# Nanobody variants against Dictyostelium mgp4

The target was GTPase activating protein homolog 4 (mgp4) from Dictyostelium discoideum.

Target sequence: IPIEEIMFKQKSKFPNLDIPYILVLLVNLIKKLDNGMGMKTEGIFRIPGHTSEVNALKKLINEQGEYQFPPDLYSIHPIASLLKLWLREMPQPLIPNYVYDKSLECQSIEEFIVFFKFLPASNQKIITYLAGFLNELVQPDNVVTSKMNLDNVAMVFAPSFLRCDSQDMILANVDREKTLVKLIIEGYLKLS

Starting nanobody, numbered sequentially along the chain: EVQLVESGGGLVQPGGSLRLSCAASGFTFDDWAMGWFRQAPGQEREFVAYIAMESGQTDYSDSAKGRFTISRDNAKNTVYLQMNSLKPEDTGVYFCAAAQEFWTRGDFYNHWGQGTQVTVSS

Computed backbone of the complex, before any changes:
Amino acid sequence: IPIEEIMFKQKSKFPNLDIPYILVLLVNLIKKLDNGMGMKTEGIFRIPGHTSEVNALKKLINEQGEYQFPPDLYSIHPIASLLKLWLREMPQPLIPNYVYDKSLECQSIEEFIVFFKFLPASNQKIITYLAGFLNELVQPDNVVTSKMNLDNVAMVFAPSFLRCDSQDMILANVDREKTLVKLIIEGYLKLS
Amino acid sequence: EVQLVESGGGLVQPGGSLRLSCAASGFTFDDWAMGWFRQAPGQEREFVAYIAMESGQTDYSDSAKGRFTISRDNAKNTVYLQMNSLKPEDTGVYFCAAAQEFWTRGDFYNHWGQGTQVTVSS
Repeated sequence: IPIEEIMFKQKSKFPNLDIPYILVLLVNLIKKLDNGMGMKTEGIFRIPGHTSEVNALKKLINEQGEYQFPPDLYSIHPIASLLKLWLREMPQPLIPNYVYDKSLECQSIEEFIVFFKFLPASNQKIITYLAGFLNELVQPDNVVTSKMNLDNVAMVFAPSFLRCDSQDMILANVDREKTLVKLIIEGYLKLS
Repeated sequence: EVQLVESGGGLVQPGGSLRLSCAASGFTFDDWAMGWFRQAPGQEREFVAYIAMESGQTDYSDSAKGRFTISRDNAKNTVYLQMNSLKPEDTGVYFCAAAQEFWTRGDFYNHWGQGTQVTVSS
């Protein structure tokens, strides 16, 4: 479902929320679970949640819409996996294909901002929200336990931000995609 | 040039075992998730198993769980699928695939092999 359609459908229940509710739900769960220590989970976003648990979470969210997750039913890994999966399943990537090549040329957050400001408003808000969360995730206090530094996080999140259309260019662009996501995470304060 | 080359397929009786191999080249193998998918004649390609980057976590389809084991040898750039207790419904072409992330949806995989035939019949 396109972002615009998601925002339209959720407006009656969440009129003041300017990003998809599921993103806020999953990020908040990560922060609150394990006595507030969810972001310190070793291998977060790198260790997959079991497919059955991820699918059960998807089903529950789809049936409840605004269901609060029981804390004793789910670990961090299925929730982290679902966040990445939800972003990957969107019809259009967060960084739309029409700016894909230009985005990979960026060597600084300032260069990224040149075209970021012209993306749809929903894309801008989602990117800014996720960049802030990921910046918090990679702070030294979390990394010492999670072992997920900026480089690791950027690598595993690149497919959730970008999609390469060209089969021939996928391998050539892997490091460029990672570099762009690192720039976005490090420079997130300049996005807003 | 990225290449994924499957081998180890063949004809086997029900209850038998096969070990599939997939030799990878042309990319930094350790940084990619690897998956096995299969396709029976007239059917859509279906997920069998994946293994996360490096010697990472694994997961399986319901039909594979308990019978199949995916593993990887990063020194040899090879991913394996050990298939035990094979059944006729396991018959199909088995494909090795690589992605930047661990997915169960085939359309998320970036590179694919040509496939190796597995036939389970008496």

All structures and effects on binding described here came from computation, not from experiment.

## CDR2 against target T51

The predicted effect of D59N on affinity was severely detrimental, and the starting design remained the current lead. In the binder's CDR2, D59 had rested against target H50 and T51, hydrogen bonding to the side chain and backbone of T51. Asparagine loses the charge and trades an acceptor oxygen for a donor group, which may have spoiled that arrangement, but the variant could not be placed reliably on the target.

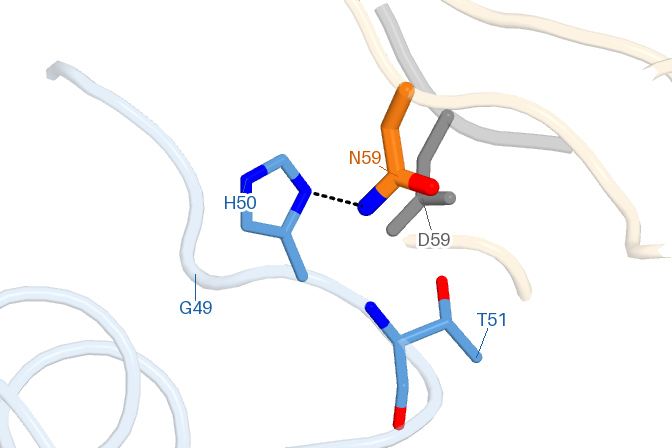
D59N is shown beside target G49, H50 and T51, with the old side chain gray, the new one orange and the target's residues blue. These views use one predicted model apiece and draw its polar contacts as dashes; the text follows the consensus of the predictions, so the two can differ.

## CDR3 along the target's helices

Relative to the current lead, H111N weakened the predicted association and was dropped. Binder H111, in CDR3, had only grazed target I170. The variant gave no trustworthy model of the complex, though a small polar amide would seem a poor partner for isoleucine.

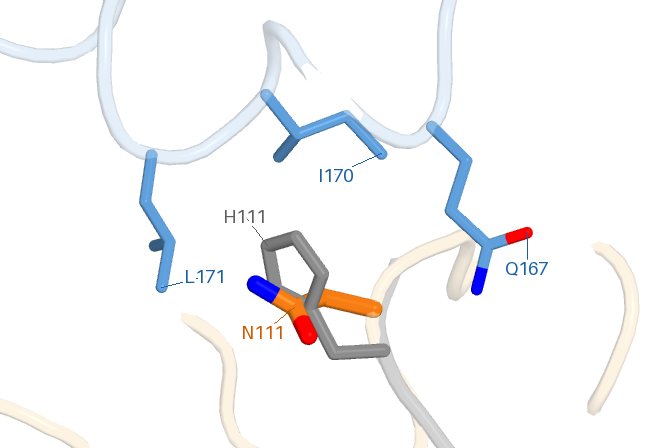
H111N is shown with target Q167, I170 and L171.

When H111F was modeled, it appeared to enhance binding, and this variant became the current lead. Phenylalanine lay against both I170 and L171 of the target, suggesting that this helical patch rewarded a nonpolar ring. Elsewhere, binder F108 gained contact with target L85, while binder W32 and Q100 lost theirs with target V174.

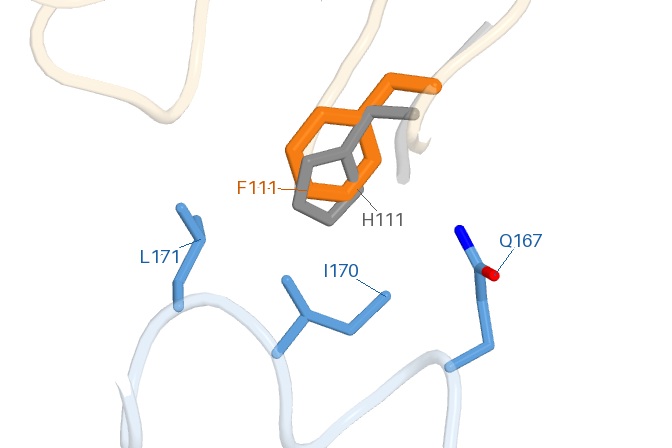
H111F is shown with target Q167, I170 and L171.

The F108L variant, built from that lead, was predicted to bind neither more strongly nor more weakly, so F108 stayed. This CDR3 ring had touched target L85 and R88. Leucine reached only R88, while binder R105 settled against target E89. The contact with L85 was apparently dispensable or compensated.

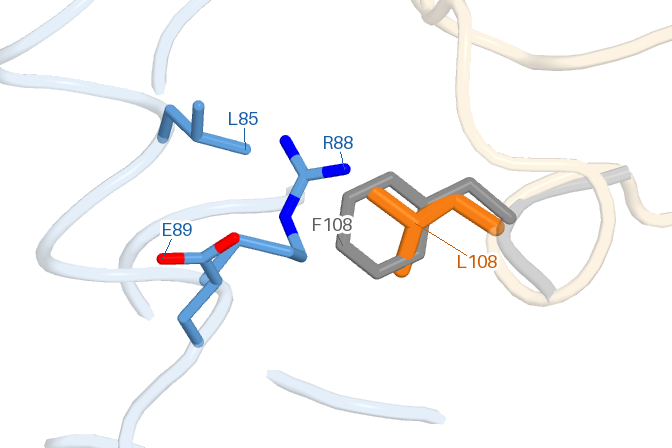
F108L is shown beside target L85, R88 and E89.

## CDR2 over target P48

A52T greatly improved the predicted affinity and joined H111F in the current lead. Binder A52 had touched target P48 in the starting model but had no consistent partner once H111F was present. Threonine sat against P48, and its larger, branched side chain plausibly filled space beside the proline ring. Binder F108 lost its contact with target L85.

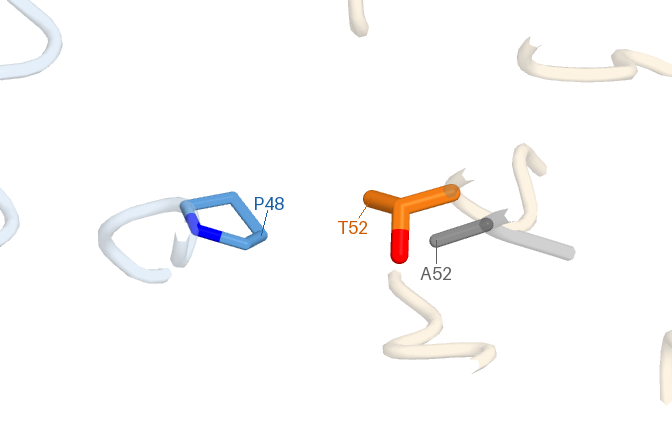
A52T is shown next to target P48.

## Around target K84 and R46

The double mutant Q57E/W103Y was classed as affinity-neutral in the prediction and was not kept. In CDR2, binder Q57 had touched target P48, and glutamate added I47. In CDR3, binder W103 had spanned target K84, L85 and R88, whereas the smaller tyrosine held only R88. Binder D59 also slipped off target H50. The mutations might each have been harmless, or a gain might have offset a loss.

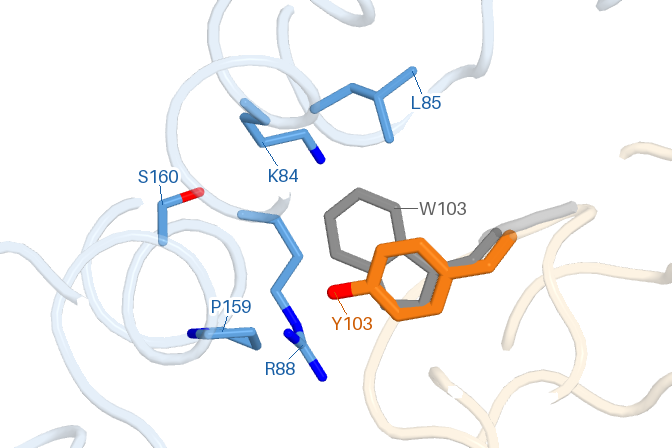
W103Y is shown with target K84, L85, R88, P159 and S160.

The computed effect of E54W with W103V was strongly detrimental to affinity, and the lead was unchanged. In CDR2, binder E54 gave up a salt bridge with target R46 for tryptophan packing against R46 and V156. Valine at binder position 103 merely brushed target R88 and left K84 and L85.

Farther away, binder F27 and W32 lost target L171, and binder Y50 lost target P48. New packing of binder E101 on target K84 and a backbone hydrogen bond between binder F108 and target R88 evidently did not compensate. Removing the broad ring of W103 was a plausible cause, but neither mutation was tested alone.

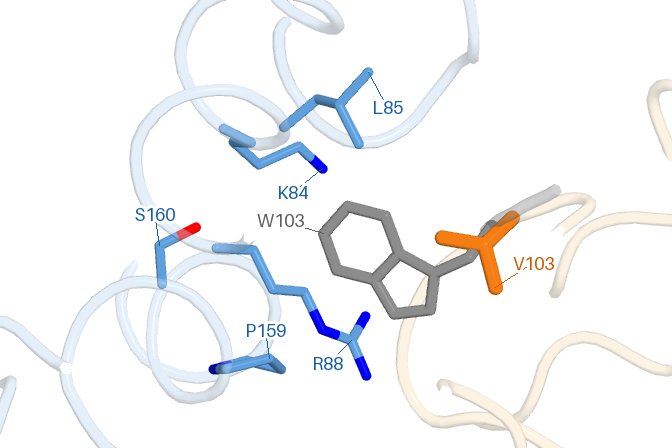
W103V is shown with target K84, L85, R88, P159 and S160.

Compared with the current lead, E101S did not appreciably alter the modeled association and was set aside. Binder E101, in CDR3, had formed a salt bridge with target K84 and leaned on V156 and P159. Serine replaced these with a hydrogen bond to K84, so a small polar group seemed sufficient. Meanwhile, binder Q100 regained target V174, and binder D59 lost target H50.

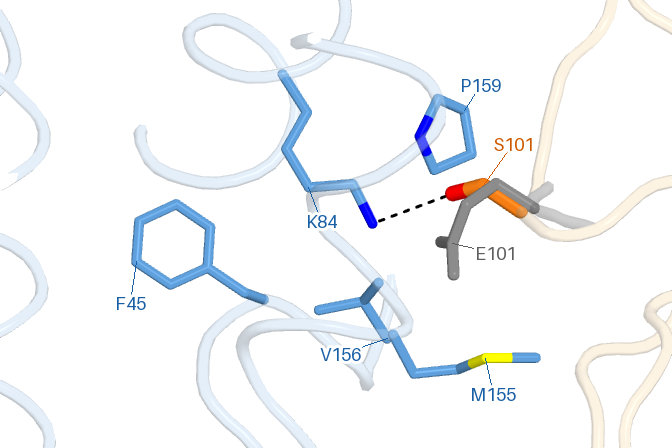
E101S is shown among target F45, K84, M155, V156 and P159.

Modeled at the same position, E101Y appeared to impair binding and was rejected. Tyrosine packed against target K84 and V156 and hydrogen bonded to K84 and the backbone of F45, but the salt bridge was gone. Packing was also lost between binder W103 and target K84, and between binder D59 and target T51. Since uncharged serine had been tolerated, bulk was a likelier problem than the missing charge alone.

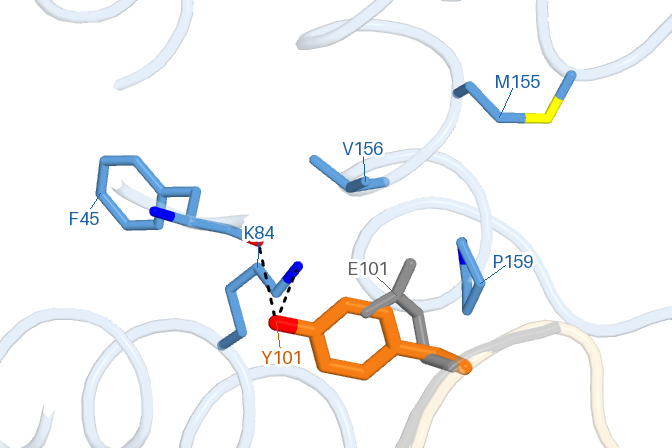
E101Y is shown among target F45, K84, M155, V156 and P159.

The E54D/W103K variant, built from the same lead, was predicted to be a much weaker binder and was discarded. It yielded no dependable structure from which to read contacts. Shortening binder E54 could have strained its salt bridge with target R46, and lysine in place of W103 would have put positive charge near target K84 and R88. These possibilities could not be separated.

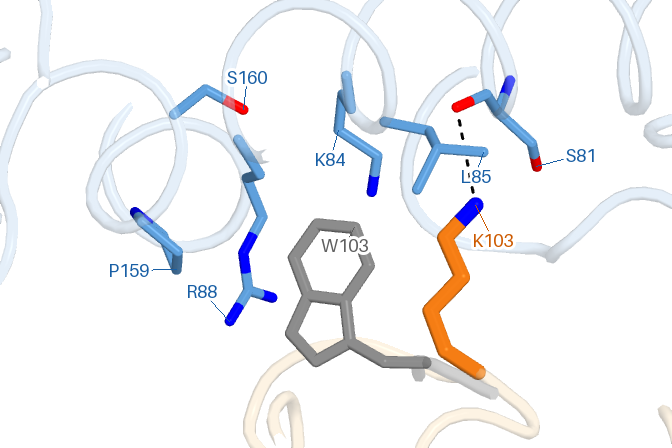
W103K is shown with target residues including S81, K84, L85 and R88.

E101D improved the expected affinity and was carried forward with A52T and H111F. Aspartate kept the salt bridge with target K84 while giving up glutamate's contacts with V156 and P159. Taken with serine and tyrosine, this suggested that the site favored a compact side chain, ideally one that was also negatively charged.

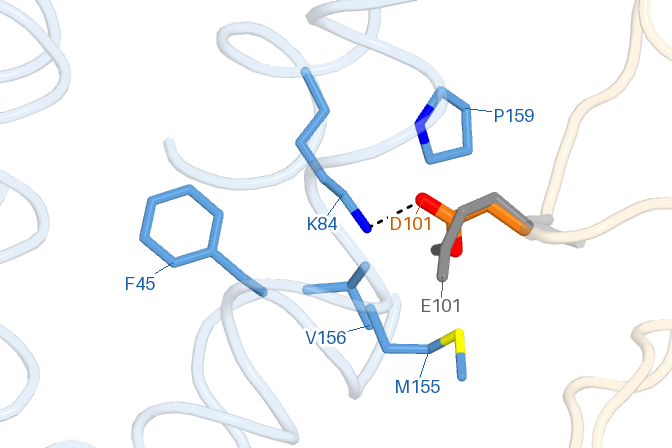
E101D is shown among target F45, K84, M155, V156 and P159.

The E54Y mutant was computed to be affinity-neutral and was not adopted. The binder's salt bridge with target R46 disappeared and tyrosine found no stable partner, while binder R105 gained packing against target E89. That salt bridge therefore seemed to contribute little, which pointed indirectly to W103 as the sensitive position in E54W/W103V and E54D/W103K.

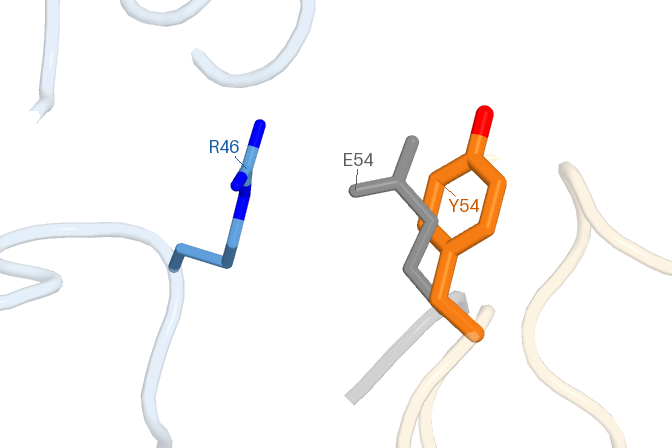
E54Y is shown next to target R46.

## The nonpolar patches at target L171 and P48

The effect of F111Q on predicted affinity was sharply detrimental, so phenylalanine was retained. Binder F111 had covered target I170 and L171, but glutamine kept only L171. Binder F102 lost contact with target K84, and the backbone hydrogen bond between binder N110 and target Q167 disappeared. Binder Q100 gained contact with target V174 and a hydrogen bond to E177 without rescuing the variant. As with asparagine, a polar amide seemed ill suited to this patch.

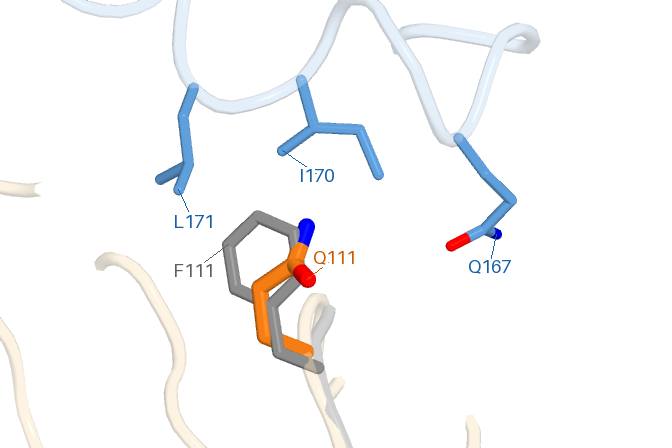
F111Q is shown with target Q167, I170 and L171.

Against the current lead, Q57Y left the predicted association essentially unchanged and was not kept. Tyrosine touched target I47 as well as P48, where glutamine had touched only P48, and binder E54 lost its salt bridge with target R46. As in the variant containing Q57E, reaching I47 brought no net benefit.

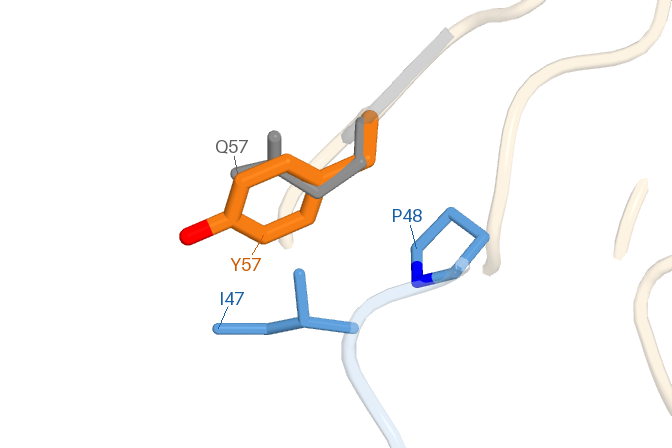
Q57Y is shown beside target I47 and P48.

## The whole interface

The best design overall carried A52T, E101D and H111F. It was predicted to bind far better than the start, and its interface was modeled with confidence.

Final sequence: EVQLVESGGGLVQPGGSLRLSCAASGFTFDDWAMGWFRQAPGQEREFVAYITMESGQTDYSDSAKGRFTISRDNAKNTVYLQMNSLKPEDTGVYFCAAAQDFWTRGDFYNFWGQGTQVTVSS

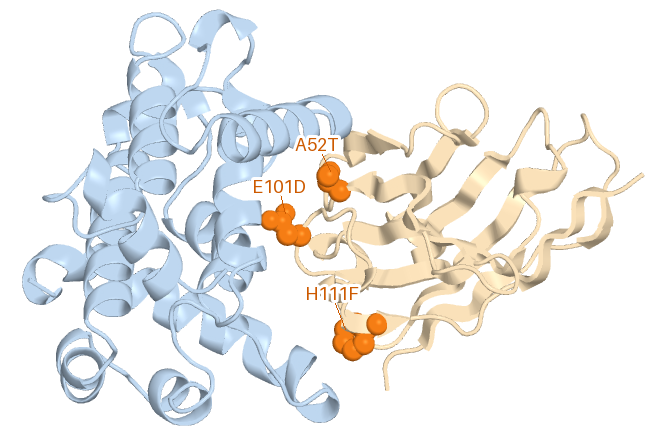
The final complex is shown with the target pale blue, the binder pale orange and the side chains changed by A52T, E101D and H111F as orange spheres.

The predictions favored a nonpolar ring at binder position 111 against target I170 and L171, and threonine over alanine at 52 against target P48. They also favored aspartate at 59, hydrogen bonded to target T51, and at 101, paired with target K84. A broad aromatic side chain at 103, lying along the target helix from K84 to R88, appeared useful too, although that evidence came only from double mutants. Binder positions 54, 57 and 108 tolerated the single substitutions tried.

The predictions argued against polar amides at 111, asparagine at 59 and a bulky ring at 101, and less certainly against valine or lysine at 103.